# Nanobody swaps at the interface with archaeal A-type ATP synthase subunit F

Target, A-type ATP synthase subunit F: MAKEQVGNIAVVGERALVLGFRLIGVENSFMAEGKKGVEKLLELYKSKKYSLIMASENIKSDMDRKMLDTIETSTNPLVVFIPLPGGKEEESVSELAKRILGVDISG

Starting nanobody: EVQLVESGGGVVQPGGSLRLSCAASGFTLDLSFVYWYRQAAGIERELIARIVLFNSIYYVDSVKGRFTISRDNSENTMYLQMNSLRAEDTGLYYCAKEDFRRLNFEALIWGQGTLVTVSS

The site combined nonpolar strand residues of the target (I9, L52, L78, V80, I82) with a helical stretch (target L96, R99, I100, L101), and all three CDR loops of the binder reached it. All structures and binding outcomes were computational predictions, not measurements. Numbering is sequential along each chain rather than by an antibody scheme, and residues belong to the binder unless assigned to the target.

## CDR1 and CDR3 at the strands and helix

Judged against the starting design, F33L+E106D conferred greatly diminished predicted binding. F33 had rested against target L52, L78, V80 and I100, whereas E106 had no lasting contact. The mutant could not be placed reliably on the target. A smaller, branched leucine may have fitted this patch poorly, although neither swap was tested alone.

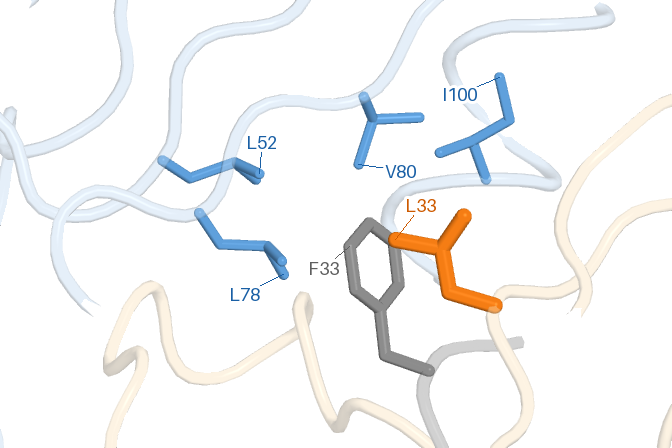
F33L is shown with the old side chain in gray, the new one in orange, and target L52, L78, V80 and I100 in blue. Each close-up shows one of several predicted models, with close polar atoms joined by dashes; the text goes by what most predictions agree on, which may be fewer bonds.

Carrying D30G+R102N, the modelled complex appeared far less stable than the starting design. D30 had formed a salt bridge with target R99, and R102 had grazed target V6. No dependable pose emerged. Glycine cannot pair with a charge and also loosens the backbone, either of which could have contributed.

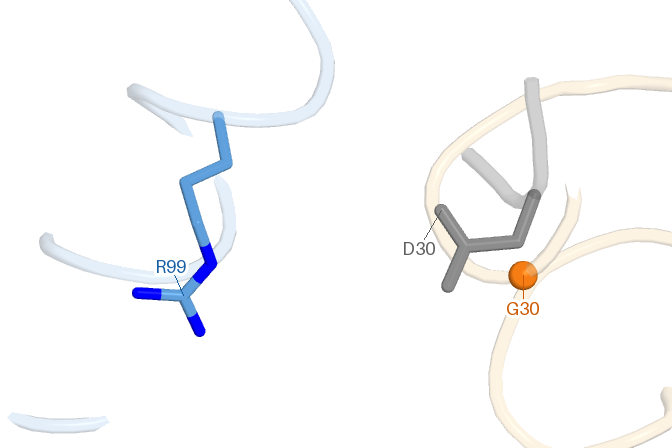
D30G is shown beside target R99.

## CDR2 and the edges of the site

Under F54Y+N104R, predicted binding was better, and this mutant became the running best. F54 had lain against target I82 and P83, but Y54 kept no steady contact. Position 104 exchanged a light touch on target N8 for equally light ones on target V6, G7 and I9. These contacts did not explain the gain.

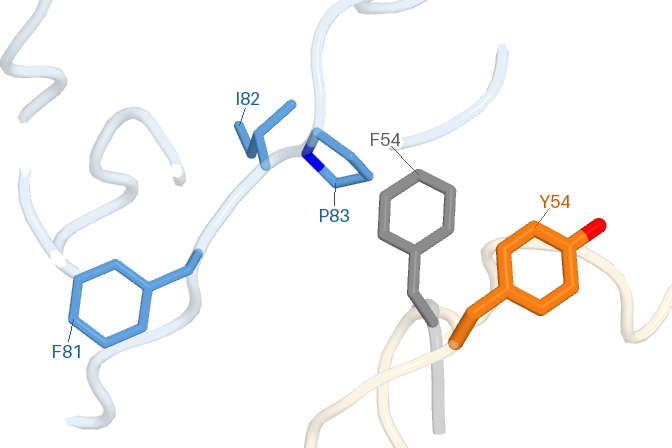
F54Y is shown with target F81, I82 and P83.

Put simply, Y58S was predicted to make the binder stick far less tightly than the running best. The tyrosine had covered target T73 and T75, and the mutant's placement was uncertain. Serine retains a hydroxyl but lacks the ring, suggesting that reach and packing surface mattered here.

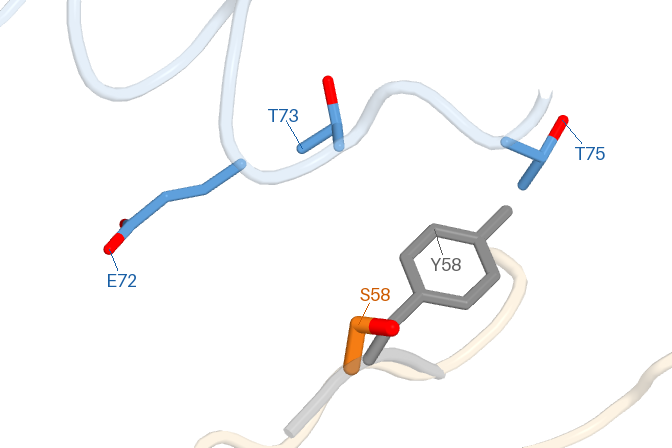
Y58S is laid onto the earlier design's pose, near target E72, T73 and T75.

## Nonpolar contacts across the loops

Judged against the running best, L31W+F105W conferred sharply diminished binding in the prediction. L31 had leaned on target R99 and I100. F105 had nestled against target S51, L52 and L78 while making a backbone-to-backbone hydrogen bond with target G7. No credible arrangement was found, perhaps because one or both indole rings were too bulky.

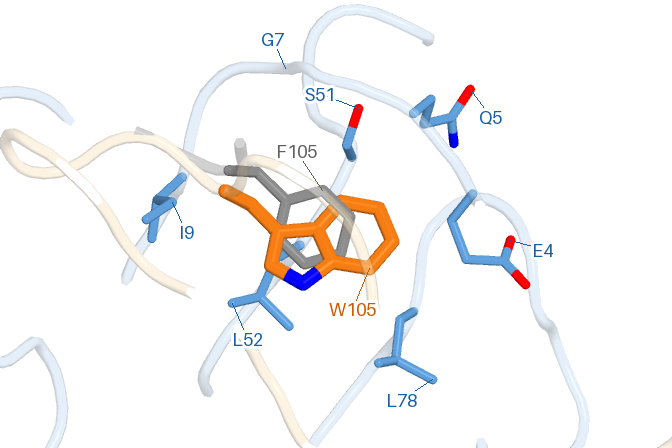
F105W is shown among target residues including G7, I9, S51, L52 and L78.

With L31F+L103W, the computed complex appeared much less stable than the running best. L31 had met target R99 and I100, and L103 had met target G25 and L101. The mutant lacked a well-defined pose. Both replacements were hydrophobic, so size or shape seemed the likelier problem.

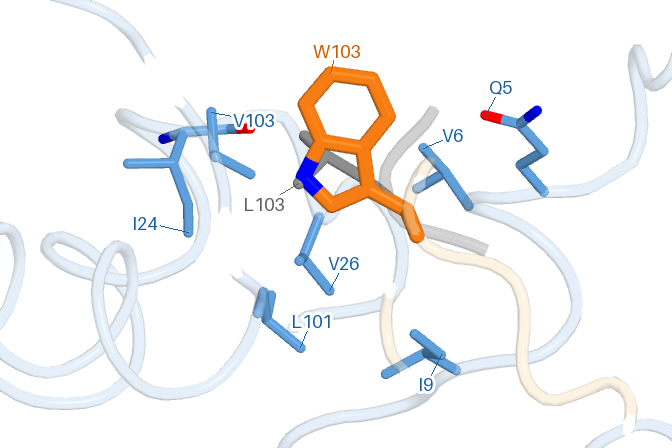
L103W is shown among target residues including I24, V26, L101 and V103.

Under L53W+R104Q, modelled binding was far worse than for the running best. L53 had spanned target V80 and I100, while R104 had only brushed target V6, G7 and I9. The mutant's contacts could not be assigned. Tryptophan may have crowded the space between strand and helix, though the lost arginine could also have mattered.

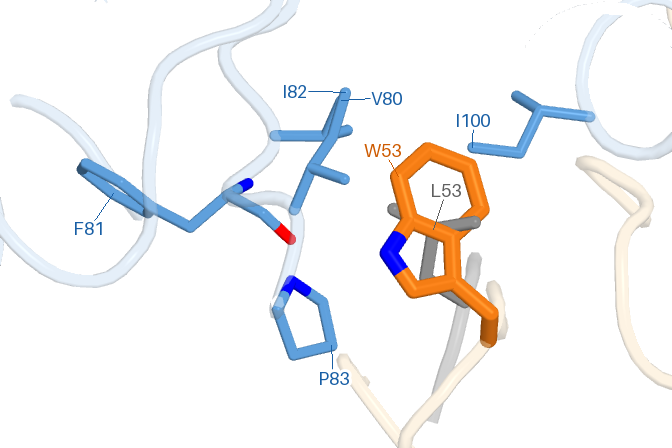
L53W is laid onto the earlier design's pose, with target V80, F81, I82, P83 and I100.

## Arginines of CDR2 and CDR3

R104S was expected to make the binder stick less tightly than the running best. The arginine's faint contacts with target V6, G7 and I9 disappeared, although L31 gained packing against target L96. This single swap suggested that length or positive charge was useful at 104, even with little direct contact.

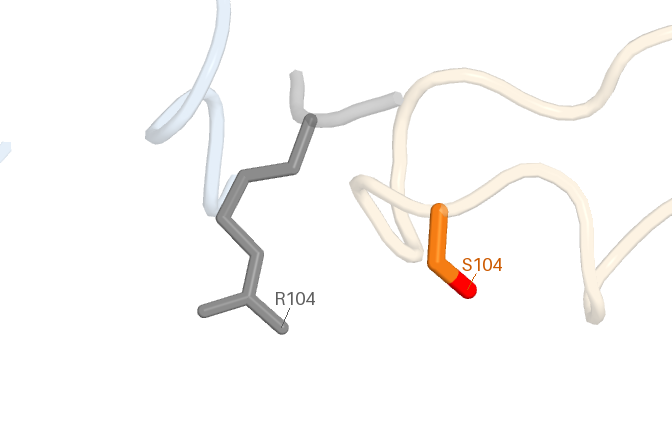
R104S is shown with the old binder laid onto the new pose and no target residue close enough to draw.

Relative to the running best, R50V conferred greatly diminished predicted binding. In CDR2, R50 had hydrogen-bonded to the backbone of target E72 and S74 and lain along target L78. The mutant had no trustworthy pose. Valine is short and has no side-chain donor for backbone carbonyls, so it probably removed a polar anchor.

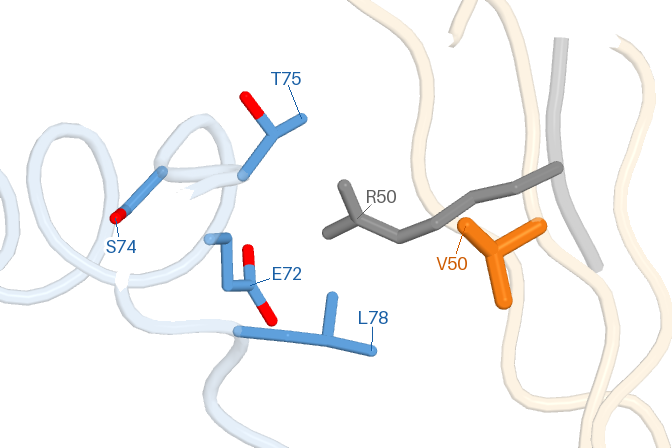
R50V is shown with target E72, S74, T75 and L78.

Carrying R102G+L103I, the modelled complex appeared more stable than the running best, and both swaps were kept. R102 had lacked a steady partner, whereas G102 lightly touched target L101 and V103. I103 retained the leucine's contacts with target G25 and L101 and added target V26.

The pose also shifted. F33 left target L52 and gained target M54 and I82, and Y35 reached target L78. Meanwhile, D30 lost its salt bridge to target R99, and L31 parted from target I100. A flexible glycine beside a β-branched isoleucine may have let CDR3 settle differently, but their contributions were not separated.

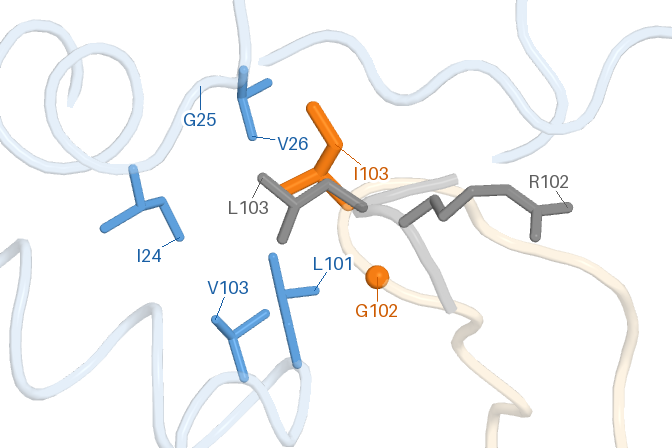
R102G+L103I is shown with target I24, G25, V26, L101 and V103.

## The strand face and its margins

Under the reversion Y54F, computed binding was far worse than for the new running best. Y54 had by then settled on target P83 and P85, whereas F54 met target P83 and L96. Also lost were the packing of F33 with target M54, that of L53 with target P83, and a hydrogen bond from S56 to target E57. The hydroxyl may therefore have favored a ring position that supported neighboring contacts.

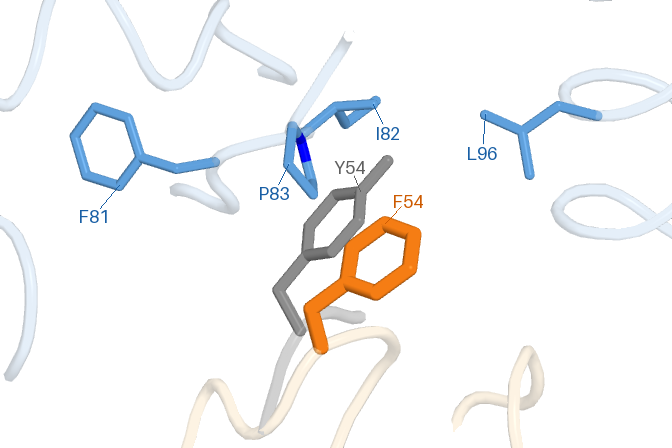
Y54F is shown with the old binder laid onto the new pose, near target F81, I82, P83 and L96.

Put simply, F33Y was predicted to make the binder hold on much less tightly than the running best. F33 had sat among target M54, V80, I82 and I100, and the mutant found no convincing placement. The added hydroxyl probably crowded this nonpolar patch or lacked a hydrogen-bond partner there.

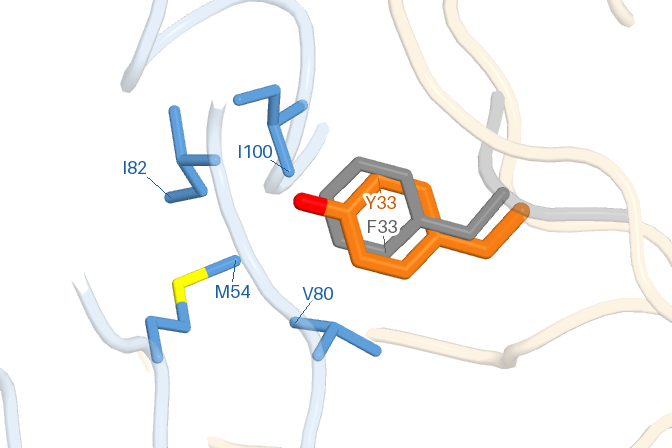
F33Y is shown with target M54, V80, I82 and I100.

Judged against the running best, Y35L+L53N conferred severely diminished modelled binding. Y35 in CDR1 had contacted target L78, and L53 in CDR2 had contacted target P83, L96 and I100. The new pose was unreliable. A polar amide would suit the surroundings of L53 poorly, though losing the ring at 35 may also have hurt.

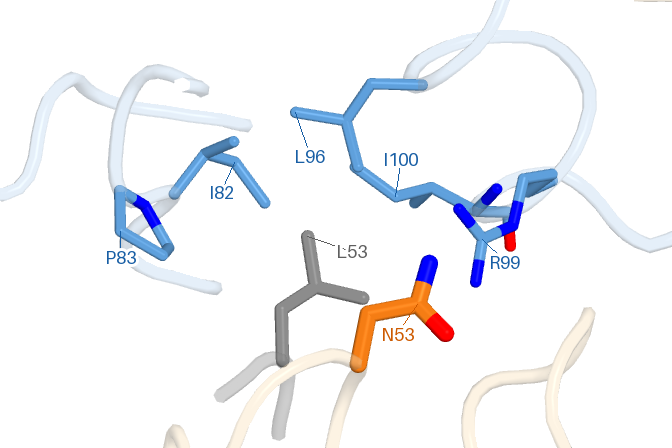
L53N is shown with target I82, P83, L96, R99 and I100.

With L31N+R104N, the predicted complex appeared far less stable than the running best. L31 had packed against target R99, and R104 had hydrogen-bonded to target N8. No clear binding arrangement emerged. Asparagine offers less nonpolar surface than leucine and less reach than arginine, so either contact could have suffered.

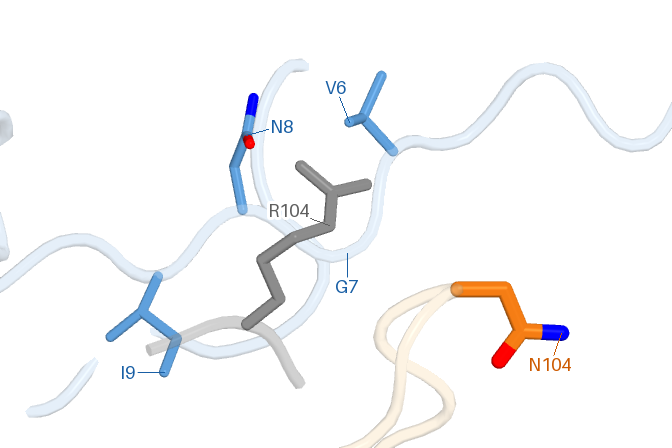
R104N is laid onto the earlier design's pose, beside target V6, G7, N8 and I9.

Under F33M, predicted binding was better, and the swap joined the running best. Of the ring's partners, target M54, V80, I82 and I100, methionine kept only V80. Elsewhere, E98 gained contact with target L78, L53 lost target P83, and K64 no longer lay near the like charge of target R65. The reduced packing at 33 did not explain the gain, but a flexible nonpolar chain may have permitted a fit with less repulsion.

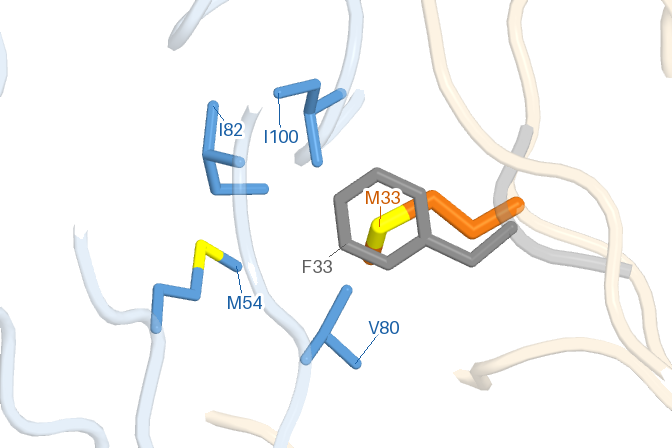
F33M is shown with target M54, V80, I82 and I100.

## The loop flanks

V52I+E106F was expected to make the binder stick far less tightly than the running best. V52 in CDR2 had skimmed target V80, F81 and P83, while E106 in CDR3 had no persistent partner. The mutant could not be positioned with confidence. Both swaps added nonpolar bulk, but the sparse contacts left the cause unclear.

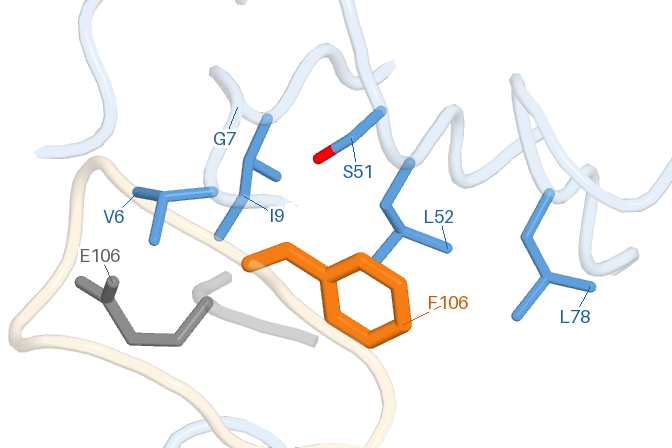
E106F is shown with target V6, G7, I9, S51, L52 and L78.

Compared with the running best, E98L+L108Q conferred much diminished computed binding. In CDR3, position 98 moved from target L78 to target L52, and Q108 pressed against target L78, where leucine had only grazed target T75 and L78. F100 gained target M54 and I103 gained target L101. However, Y35 lost target L78, framework Y37 lost its hydrogen bond to target T75, and K64 again approached target R65. These costs may have outweighed the added packing.

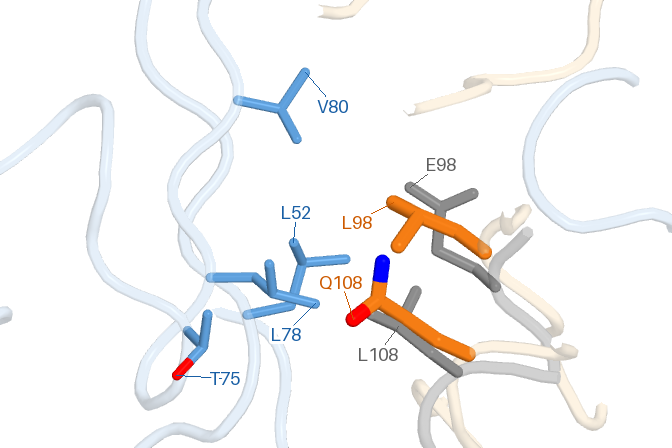
E98L+L108Q is shown with target L52, T75, L78 and V80.

## The interface as a whole

The best design overall carried F33M+F54Y+R102G+L103I+N104R. Its predicted binding was far better than that of the starting nanobody, and its interface was modelled with moderate confidence.

Final nanobody: EVQLVESGGGVVQPGGSLRLSCAASGFTLDLSMVYWYRQAAGIERELIARIVLYNSIYYVDSVKGRFTISRDNSENTMYLQMNSLRAEDTGLYYCAKEDFRGIRFEALIWGQGTLVTVSS

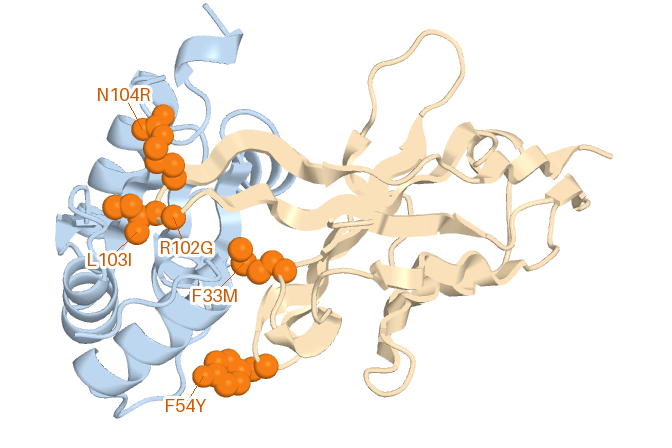
The whole final complex is shown with the target in pale blue, the binder in pale orange, and side chains that differ from the start as orange spheres.

The predictions favored a hydrophobic center of well-fitted side chains. F100 and F105 covered target I9 and L52, M33 met target V80, L53 reached target I82, L96 and I100, and I103, next to G102, lay on target G25 and V26. Around them, L31 rested on target R99, Y35 on target L78, and Y37 hydrogen-bonded to target T75.

Single swaps gave the clearest preferences. The predictions favored methionine over phenylalanine at 33 and strongly disfavored tyrosine there, yet favored tyrosine at 54, by target P85, and at 58, by target E72 and T73. They also favored long, charged hydrogen-bond donors at 50 and 104: R50 ultimately formed a salt bridge with target E72, and R104 bonded to the backbone of target V6.

Paired swaps argued, less conclusively, against aromatic bulk at 31, tryptophan at 53, 103 or 105, asparagine at 31 or 53, and nonpolar replacements for E98 or E106. Overall, the predictions favored keeping the polar anchors around the hydrophobic center over simply enlarging it.